The target was a nuclear transport factor 2 family protein from Gammaproteobacteria. Its binding site drew on helices, strands and loops, and combined many aromatic side chains with charged arginines and glutamates.

Target sequence: MISLGAQAKADCTTSCQLSKVNQYFDALDTVSYKGSTVADIDALISLMHDEVKYEHIEYQANFDKPAWRRAFLRNLESGRYDSATSREIRVLRTIPGKSHIAVEYAYGVNQADGSWQQQEPMLAVFGFKDGKISLIRELW

Starting sequence of the 74-residue minibinder: MTKEELVKELKEIINKEDFDEDELKELFKQLKEKAPEILSSVDPNSVEQIANFLMFLFQFPDEEEAVEFLERKR

Backbone model:
Amino acid sequence: MISLGAQAKADCTTSCQLSKVNQYFDALDTVSYKGSTVADIDALISLMHDEVKYEHIEYQANFDKPAWRRAFLRNLESGRYDSATSREIRVLRTIPGKSHIAVEYAYGVNQADGSWQQQEPMLAVFGFKDGKISLIRELW
Amino acid sequence: MTKEELVKELKEIINKEDFDEDELKELFKQLKEKAPEILSSVDPNSVEQIANFLMFLFQFPDEEEAVEFLERKR
């Protein structure tokens, strides 16, 4: 490797993209857990390109970055994240492509004994632009 | 209850730790009766499917838009 700085600035390749997917779900869990803050919301939103599109295929719903940030803020301000959550998100599979990653993930219910009881798996496709998430397409 | 009232109650219930699953199902069945086209694919006896739908509904930037979504025809 001649220059790591030049390569890091040039492309967000498959490993970088996989890292962004995992960071996204970790940040989403953090926002959804008791004690979350505006800073946690901004950390989640910072993973997204300014032109990001959230698309829910089954419900034919679309949100852009400002609308999605407003939704998280409203949920925080209304106290919806004040309760301890018994649900945690886990990534089950990833199928990386050239500029997209298909993801199978699920919510699960954390049990009193410490086990995680997986619920119905869900499918999403992530797209990327300039090293940030530019598409989240939900197919459930 | 109105669609708006049902949505608020459902969202309040699902956000509680150890929420009452039977109450969730009962209120969701009432909502499905009022919005059968939009909710046609959500099984009212499946807590998982109801919860997933509500998590989607949380993504609307305000509750009026979420309720307007329920008014849509498929």

All structures and outcomes described here were computed, not measured.

In the starting model, the binder's third helix supplied much of the interface, setting Asn52, Phe53, Phe56, Gln59 and Phe60 against the target's aromatic residues. Each design was made from the best design so far and compared with it.

The first design changed Asn52 to His, Phe60 to Val and Phe69 to Ala, and predicted affinity decreased. The original residues had packed against target Met122 and Trp140, Phe63, and Tyr59, respectively. No reliable pose emerged, and the effects of the replacements could not be separated.

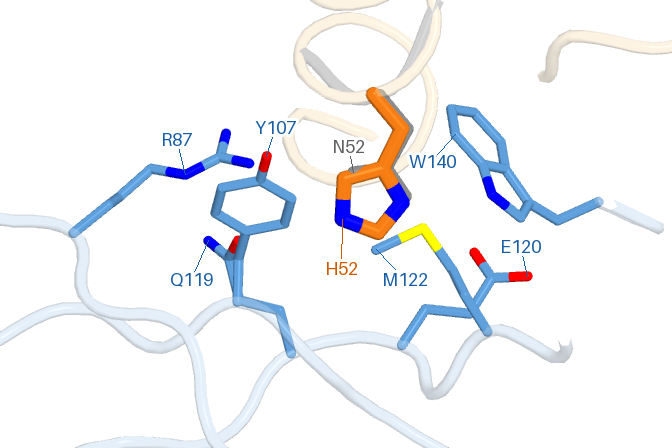
Asn52 to His is overlaid on the earlier pose near target Met122 and Trp140, with the old side chain gray, the new one orange and target residues blue. Only one of the repeated predictions is pictured each time, with dashes for its possible hydrogen bonds; only those that persist from model to model count as bonds in the text.

Changing Phe60 to Tyr and Asp62 to Pro was disfavored by the calculation. The Phe60 backbone had hydrogen-bonded to target Arg74, which loop residue Asp62 only grazed. Proline may have constrained this loop, but the binder's placement was uncertain.

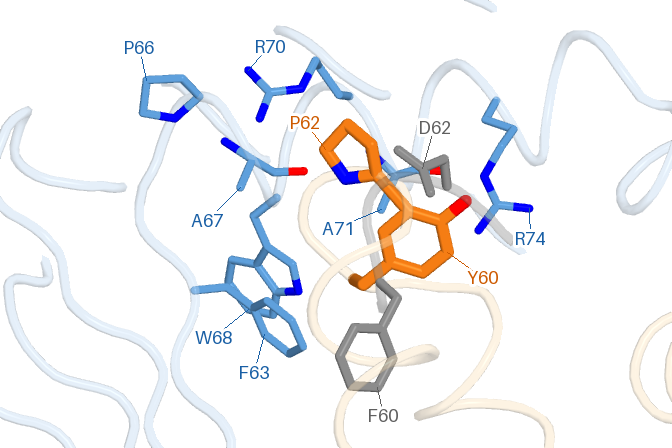
Phe60 to Tyr and Asp62 to Pro are overlaid on the earlier pose near target Phe63 and Arg74.

Together, Asn15 to Gln, Phe60 to Met and Arg72 to Ser were predicted to destabilize the complex. Asn15, in the first helix, had rested on target Arg80, and loop residue Arg72 had hydrogen-bonded to the backbone of target Gln60. The new contacts could not be established.

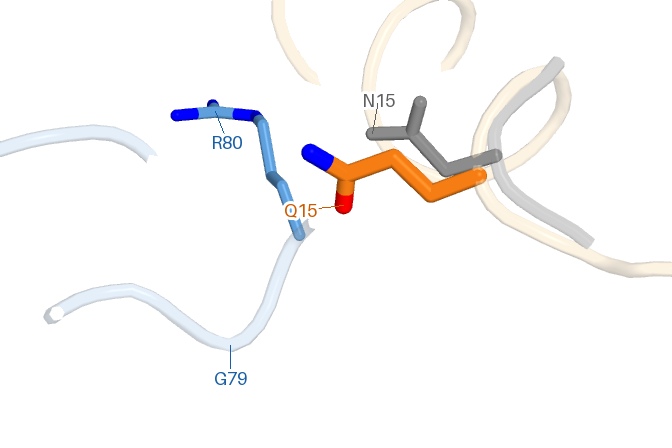
Asn15 to Gln is overlaid on the earlier pose near target Arg80.

The replacement of Glu17 to Phe was expected to reduce affinity. This loop glutamate had touched target Ala84. A bulky ring may fit poorly there, although no dependable pose was available to show it.

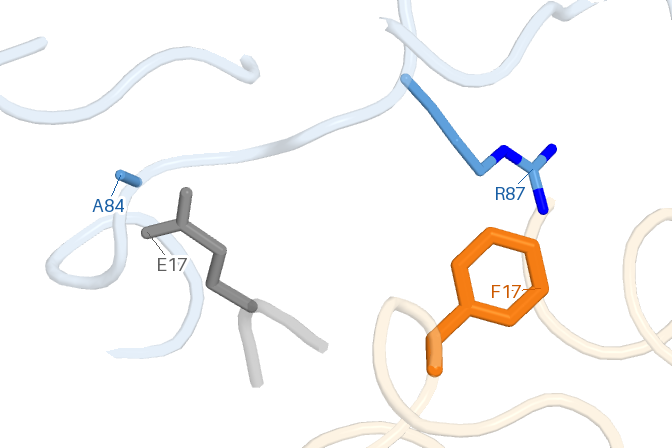
Glu17 to Phe is overlaid on the earlier pose near target Ala84 and Arg87.

Pro61 to Asp was computed to be unfavorable. Just beyond the third helix, proline had packed against target Phe63, Ala67 and Arg70. The new pose was uncertain, but a carboxylate would plausibly be a poor partner for nonpolar surface.

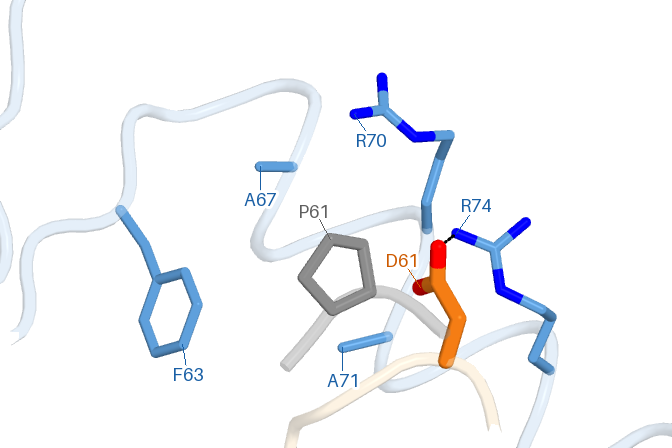
Pro61 to Asp is shown with target Phe63, Ala67 and Arg70.

With Asn52 to Ile, predicted affinity decreased. Although target Met122 and Trp140 offered nonpolar neighbors, hydrophobicity alone was apparently insufficient. Asparagine's shape or polar amide may have mattered, but the variant could not be placed confidently.

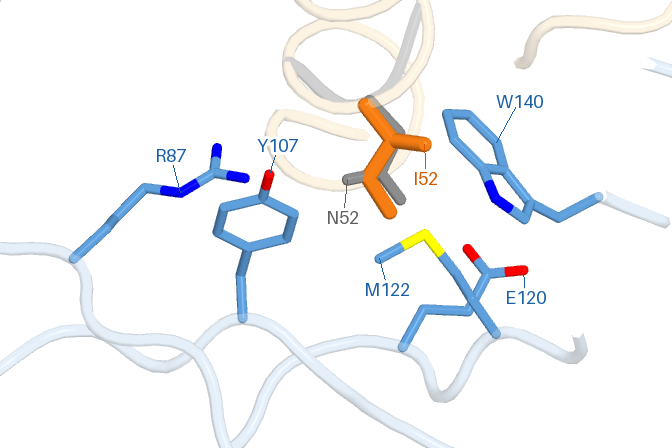
Asn52 to Ile is overlaid on the earlier pose near target Met122 and Trp140.

Pairing Gln59 to Met with Phe60 to Glu was predicted to destabilize the complex. This removed an amide hydrogen-bonded to target Tyr54 and Trp68, and put a charge where a ring had met target Phe63. Either could have been costly, and the pose remained unresolved.

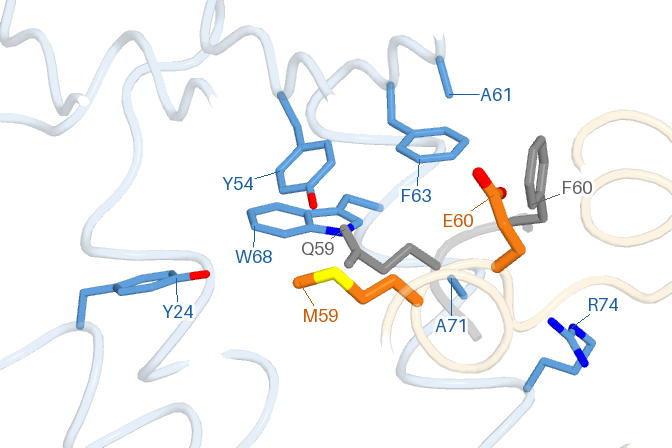
Gln59 to Met and Phe60 to Glu are overlaid on the earlier pose near target Tyr54, Phe63 and Trp68.

Glu48 to Tyr with Asn52 to Leu was disfavored by the calculation. In the third helix, Glu48 had packed against target Gln119 and hydrogen-bonded to the backbone of target Glu120, despite the two glutamates' like charges. No trustworthy model showed what replaced these contacts.

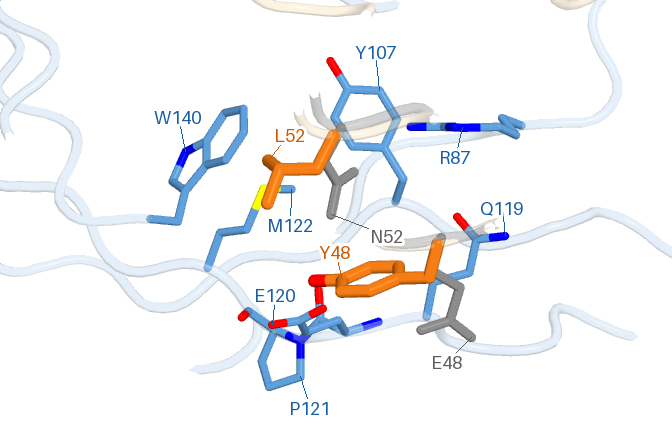
Glu48 to Tyr and Asn52 to Leu are overlaid on the earlier pose near target Gln119, Glu120 and Trp140.

Changing Glu63 to Leu was expected to reduce affinity. This fourth-helix glutamate had formed salt bridges with target Arg74 and Arg80. Leucine's inability to do so was a likely cause, though the pose was uncertain.

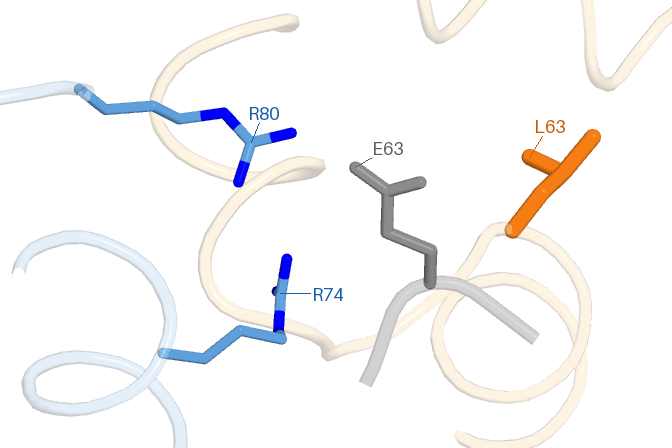
Glu63 to Leu is overlaid on the earlier pose near target Arg74 and Arg80.

The next design, still built on the starting sequence, changed Met55 to Asn and Pro61 to Phe. Predicted affinity increased greatly. Whereas Met55 in the third helix had scarcely reached target Arg87, Asn55 hydrogen-bonded to target Arg80. Phe61 kept proline's contact with target Phe63, now between aromatic rings, while binder Gln59 left target Tyr54 and Phe63 for Phe72. Neither replacement could be credited alone, and both were carried forward.

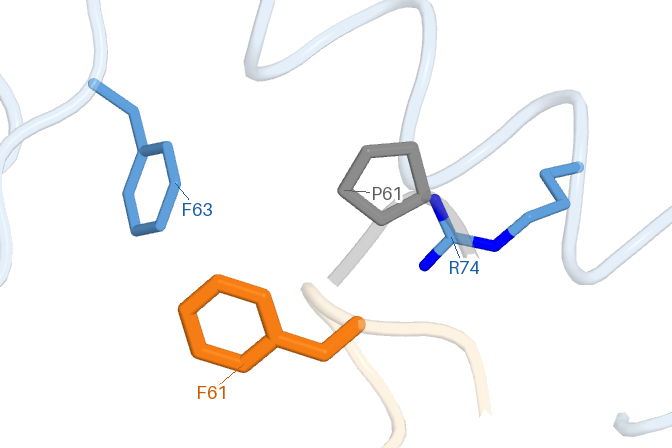
Pro61 to Phe is shown near target Phe63 and Arg74, with the old binder overlaid on the new pose.

Ile38 to Tyr, Gln59 to Gly and Phe61 to Tyr were together strongly disfavored by the calculation. Loop residue Tyr38 found no lasting partner, and Tyr61 still met target Phe63. Gly59 retained a backbone hydrogen bond to target Asn75 but lost contact with target Phe72 and Tyr81. That loss, and glycine's tendency to loosen helices, may have contributed.

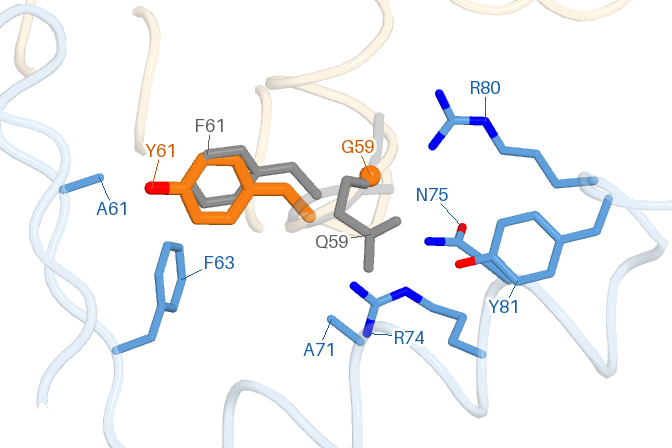
Gln59 to Gly and Phe61 to Tyr are shown with target Phe63, Asn75 and Tyr81.

Lys3 to Val was computed to be highly unfavorable, and gave no reliable pose. This first-helix lysine had no persistent contact with the target, so the contacts did not explain the result.

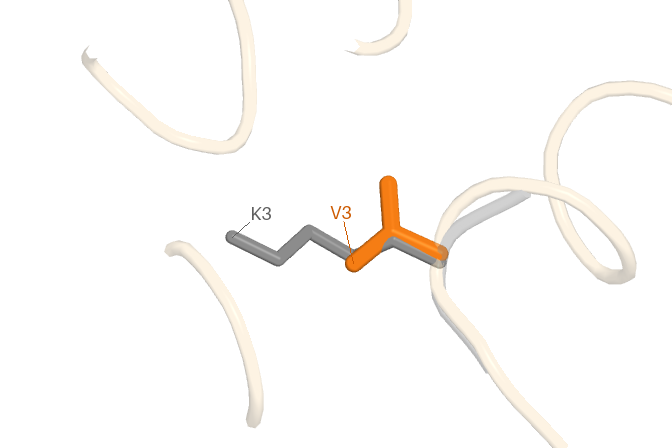
Lys3 to Val is overlaid on the earlier pose, with no target residue close enough to draw.

Phe56 to Trp was predicted to stabilize the complex. Tryptophan preserved the packing against target His56, Tyr59 and Ala61, while also reaching target Trp140 and hydrogen-bonding to target Tyr54. Its larger ring and polar NH probably suited an aromatic pocket containing a hydroxyl group. This became the best design so far.

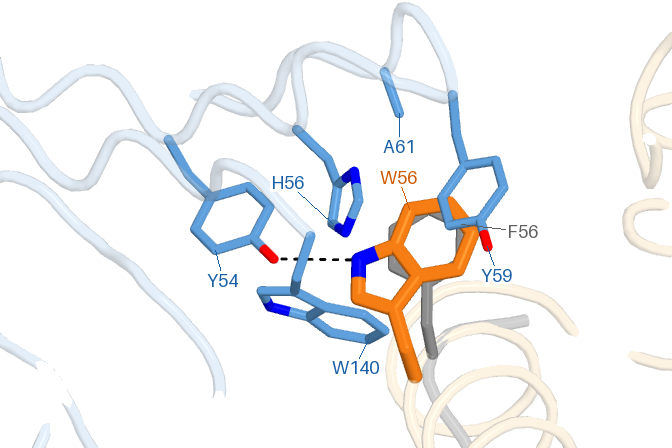
Phe56 to Trp is shown with target Tyr54, His56, Tyr59 and Trp140.

Phe60 to Leu left predicted affinity about the same. Leucine lost contact with target Trp68 but kept the packing against target Tyr54 and Phe63 and the backbone hydrogen bond to target Arg74. An aromatic ring thus seemed dispensable here, although Phe60 was retained.

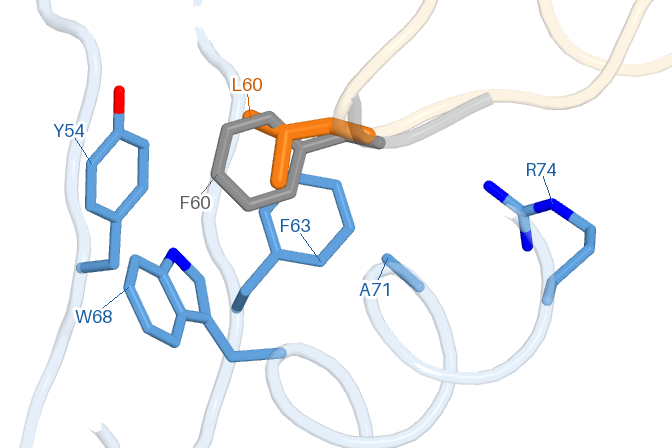
Phe60 to Leu is shown with target Tyr54, Phe63 and Trp68.

Combining Ser41 to Asn, Val47 to Pro and Gln59 to Met was expected to enhance affinity. Loop residue Asn41 hydrogen-bonded to target Glu58 as serine had, and position 47 stayed off the interface. Met59 packed against target Leu28 as well as Phe72, suggesting a good fit for a flexible, nonpolar chain; its earlier, disfavored appearance had been alongside Glu60 in a different background. Elsewhere, Asn52 gained a hydrogen bond to the backbone of target Glu120, Asn55 met target Tyr107, and Asp62 formed a salt bridge with target Arg74. All three replacements were kept, their separate contributions unknown.

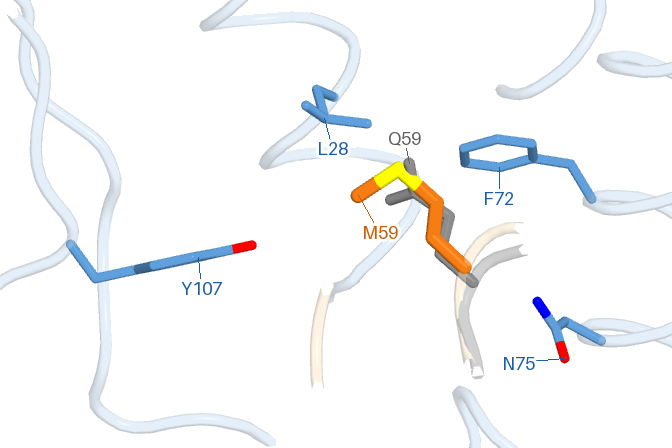
Gln59 to Met is shown with target Leu28, Phe72 and Asn75.

With Asn15 to Gln, Asn41 to Arg and Phe60 to His, predicted affinity decreased sharply. Arg41 made a salt bridge with target Glu58, but Gln15 lost the hydrogen bond to target Arg80. His60 kept its aromatic neighbors while losing the backbone hydrogen bond to target Arg74. These losses, or histidine's polarity, may have outweighed the new charge pair.

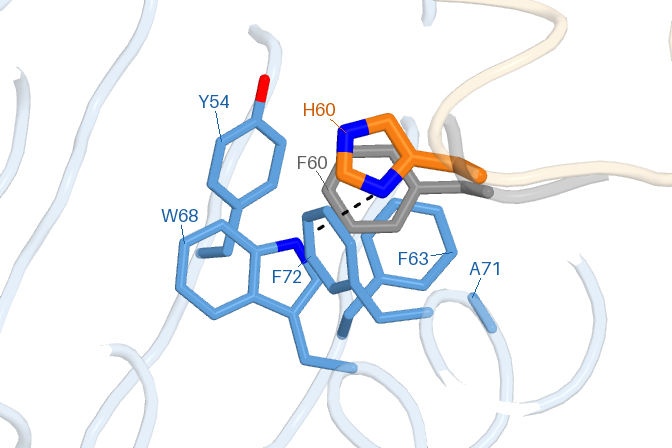
Phe60 to His is shown with target Tyr54, Phe63 and Trp68.

Glu48 to His, Asn52 to Tyr and Trp56 to Arg were predicted to destabilize the complex severely. His48 disengaged from target Gln119 and Glu120, Tyr52 made only glancing contacts, and Arg56 lost target Tyr54, His56 and Ala61. The binder also shifted, suggesting that the original residues had jointly positioned the third helix.

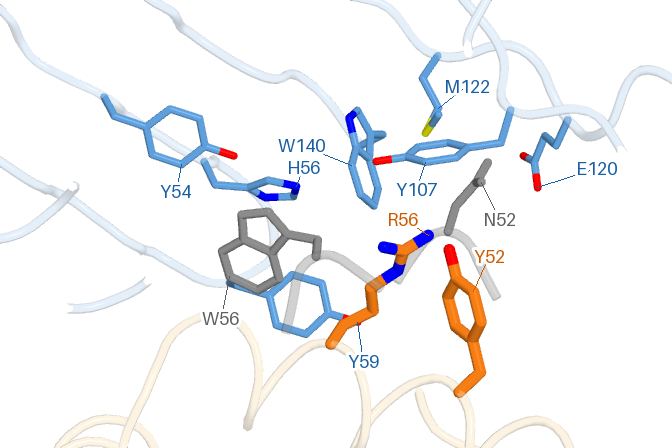
Trp56 to Arg and Asn52 to Tyr are shown with target Tyr54, Tyr59 and Trp140.

Asn15 to Asp with Asn55 to Arg was computed to be roughly neutral and was not kept. Asp15 turned a hydrogen bond with target Arg80 into a salt bridge. Arg55 still touched target Tyr107 but brought its positive charge near target Arg87, so attraction and repulsion may have canceled.

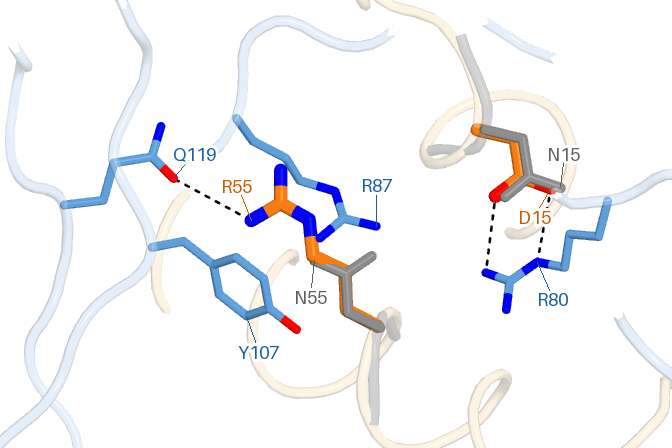
Asn55 to Arg and Asn15 to Asp are shown with target Arg80, Arg87 and Tyr107.

Changing Asn52 to Trp and the binder's terminal Arg74 to Thr was strongly disfavored by the calculation. Trp52 hydrogen-bonded to target Gln119, but gave up the packing against target Met122 and Trp140 and the bond to the target Glu120 backbone. Thr74 lost the salt bridge with target Glu58. Either replacement could have been responsible.

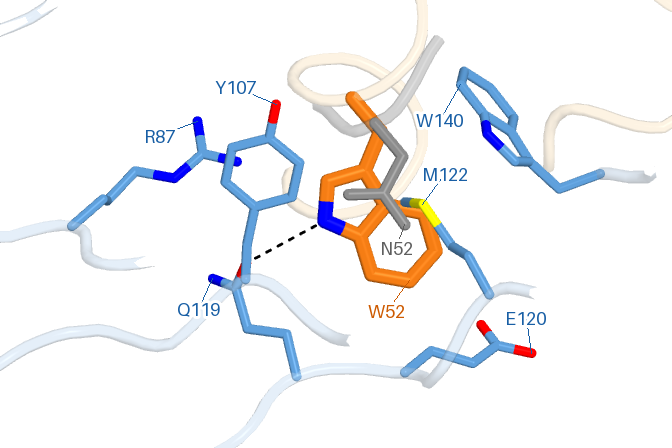
Asn52 to Trp is shown with target Gln119, Glu120, Met122 and Trp140.

The best design overall carried Ser41 to Asn, Val47 to Pro, Met55 to Asn, Phe56 to Trp, Gln59 to Met and Pro61 to Phe. Its interface was modeled with confidence, and its predicted affinity was far above that of the start.

Final sequence: MTKEELVKELKEIINKEDFDEDELKELFKQLKEKAPEILSNVDPNSPEQIANFLNWLFMFFDEEEAVEFLERKR

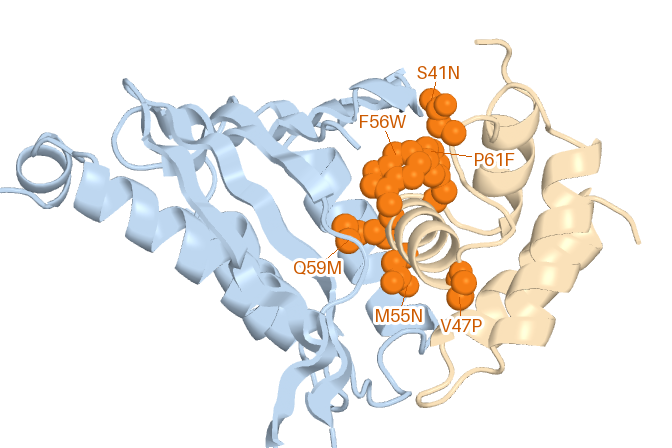
The final complex is shown with the target pale blue, the binder pale orange and the replaced side chains as orange spheres.

The predictions favored a binder whose third helix covered the target's aromatic surface. The clearest single preference was for tryptophan at position 56, which combined broad packing with a hydrogen bond to target Tyr54. Position 60 accepted either phenylalanine or leucine. Methionine at 59, phenylalanine at 61 and asparagine at 55 were favored, though only as parts of combinations. Around this core, the favored design kept a compact asparagine at 52, offered polar or acidic residues to target Arg74 and Arg80, and paired its terminal arginine with target Glu58.

The calculations argued against isoleucine at binder position 52, aspartate at 61, leucine at 63, phenylalanine at 17 and valine at 3. With less certainty, because other replacements accompanied them, they also disfavored bulky residues at 52, arginine at 56, glycine at 59, and polar or charged side chains at 60.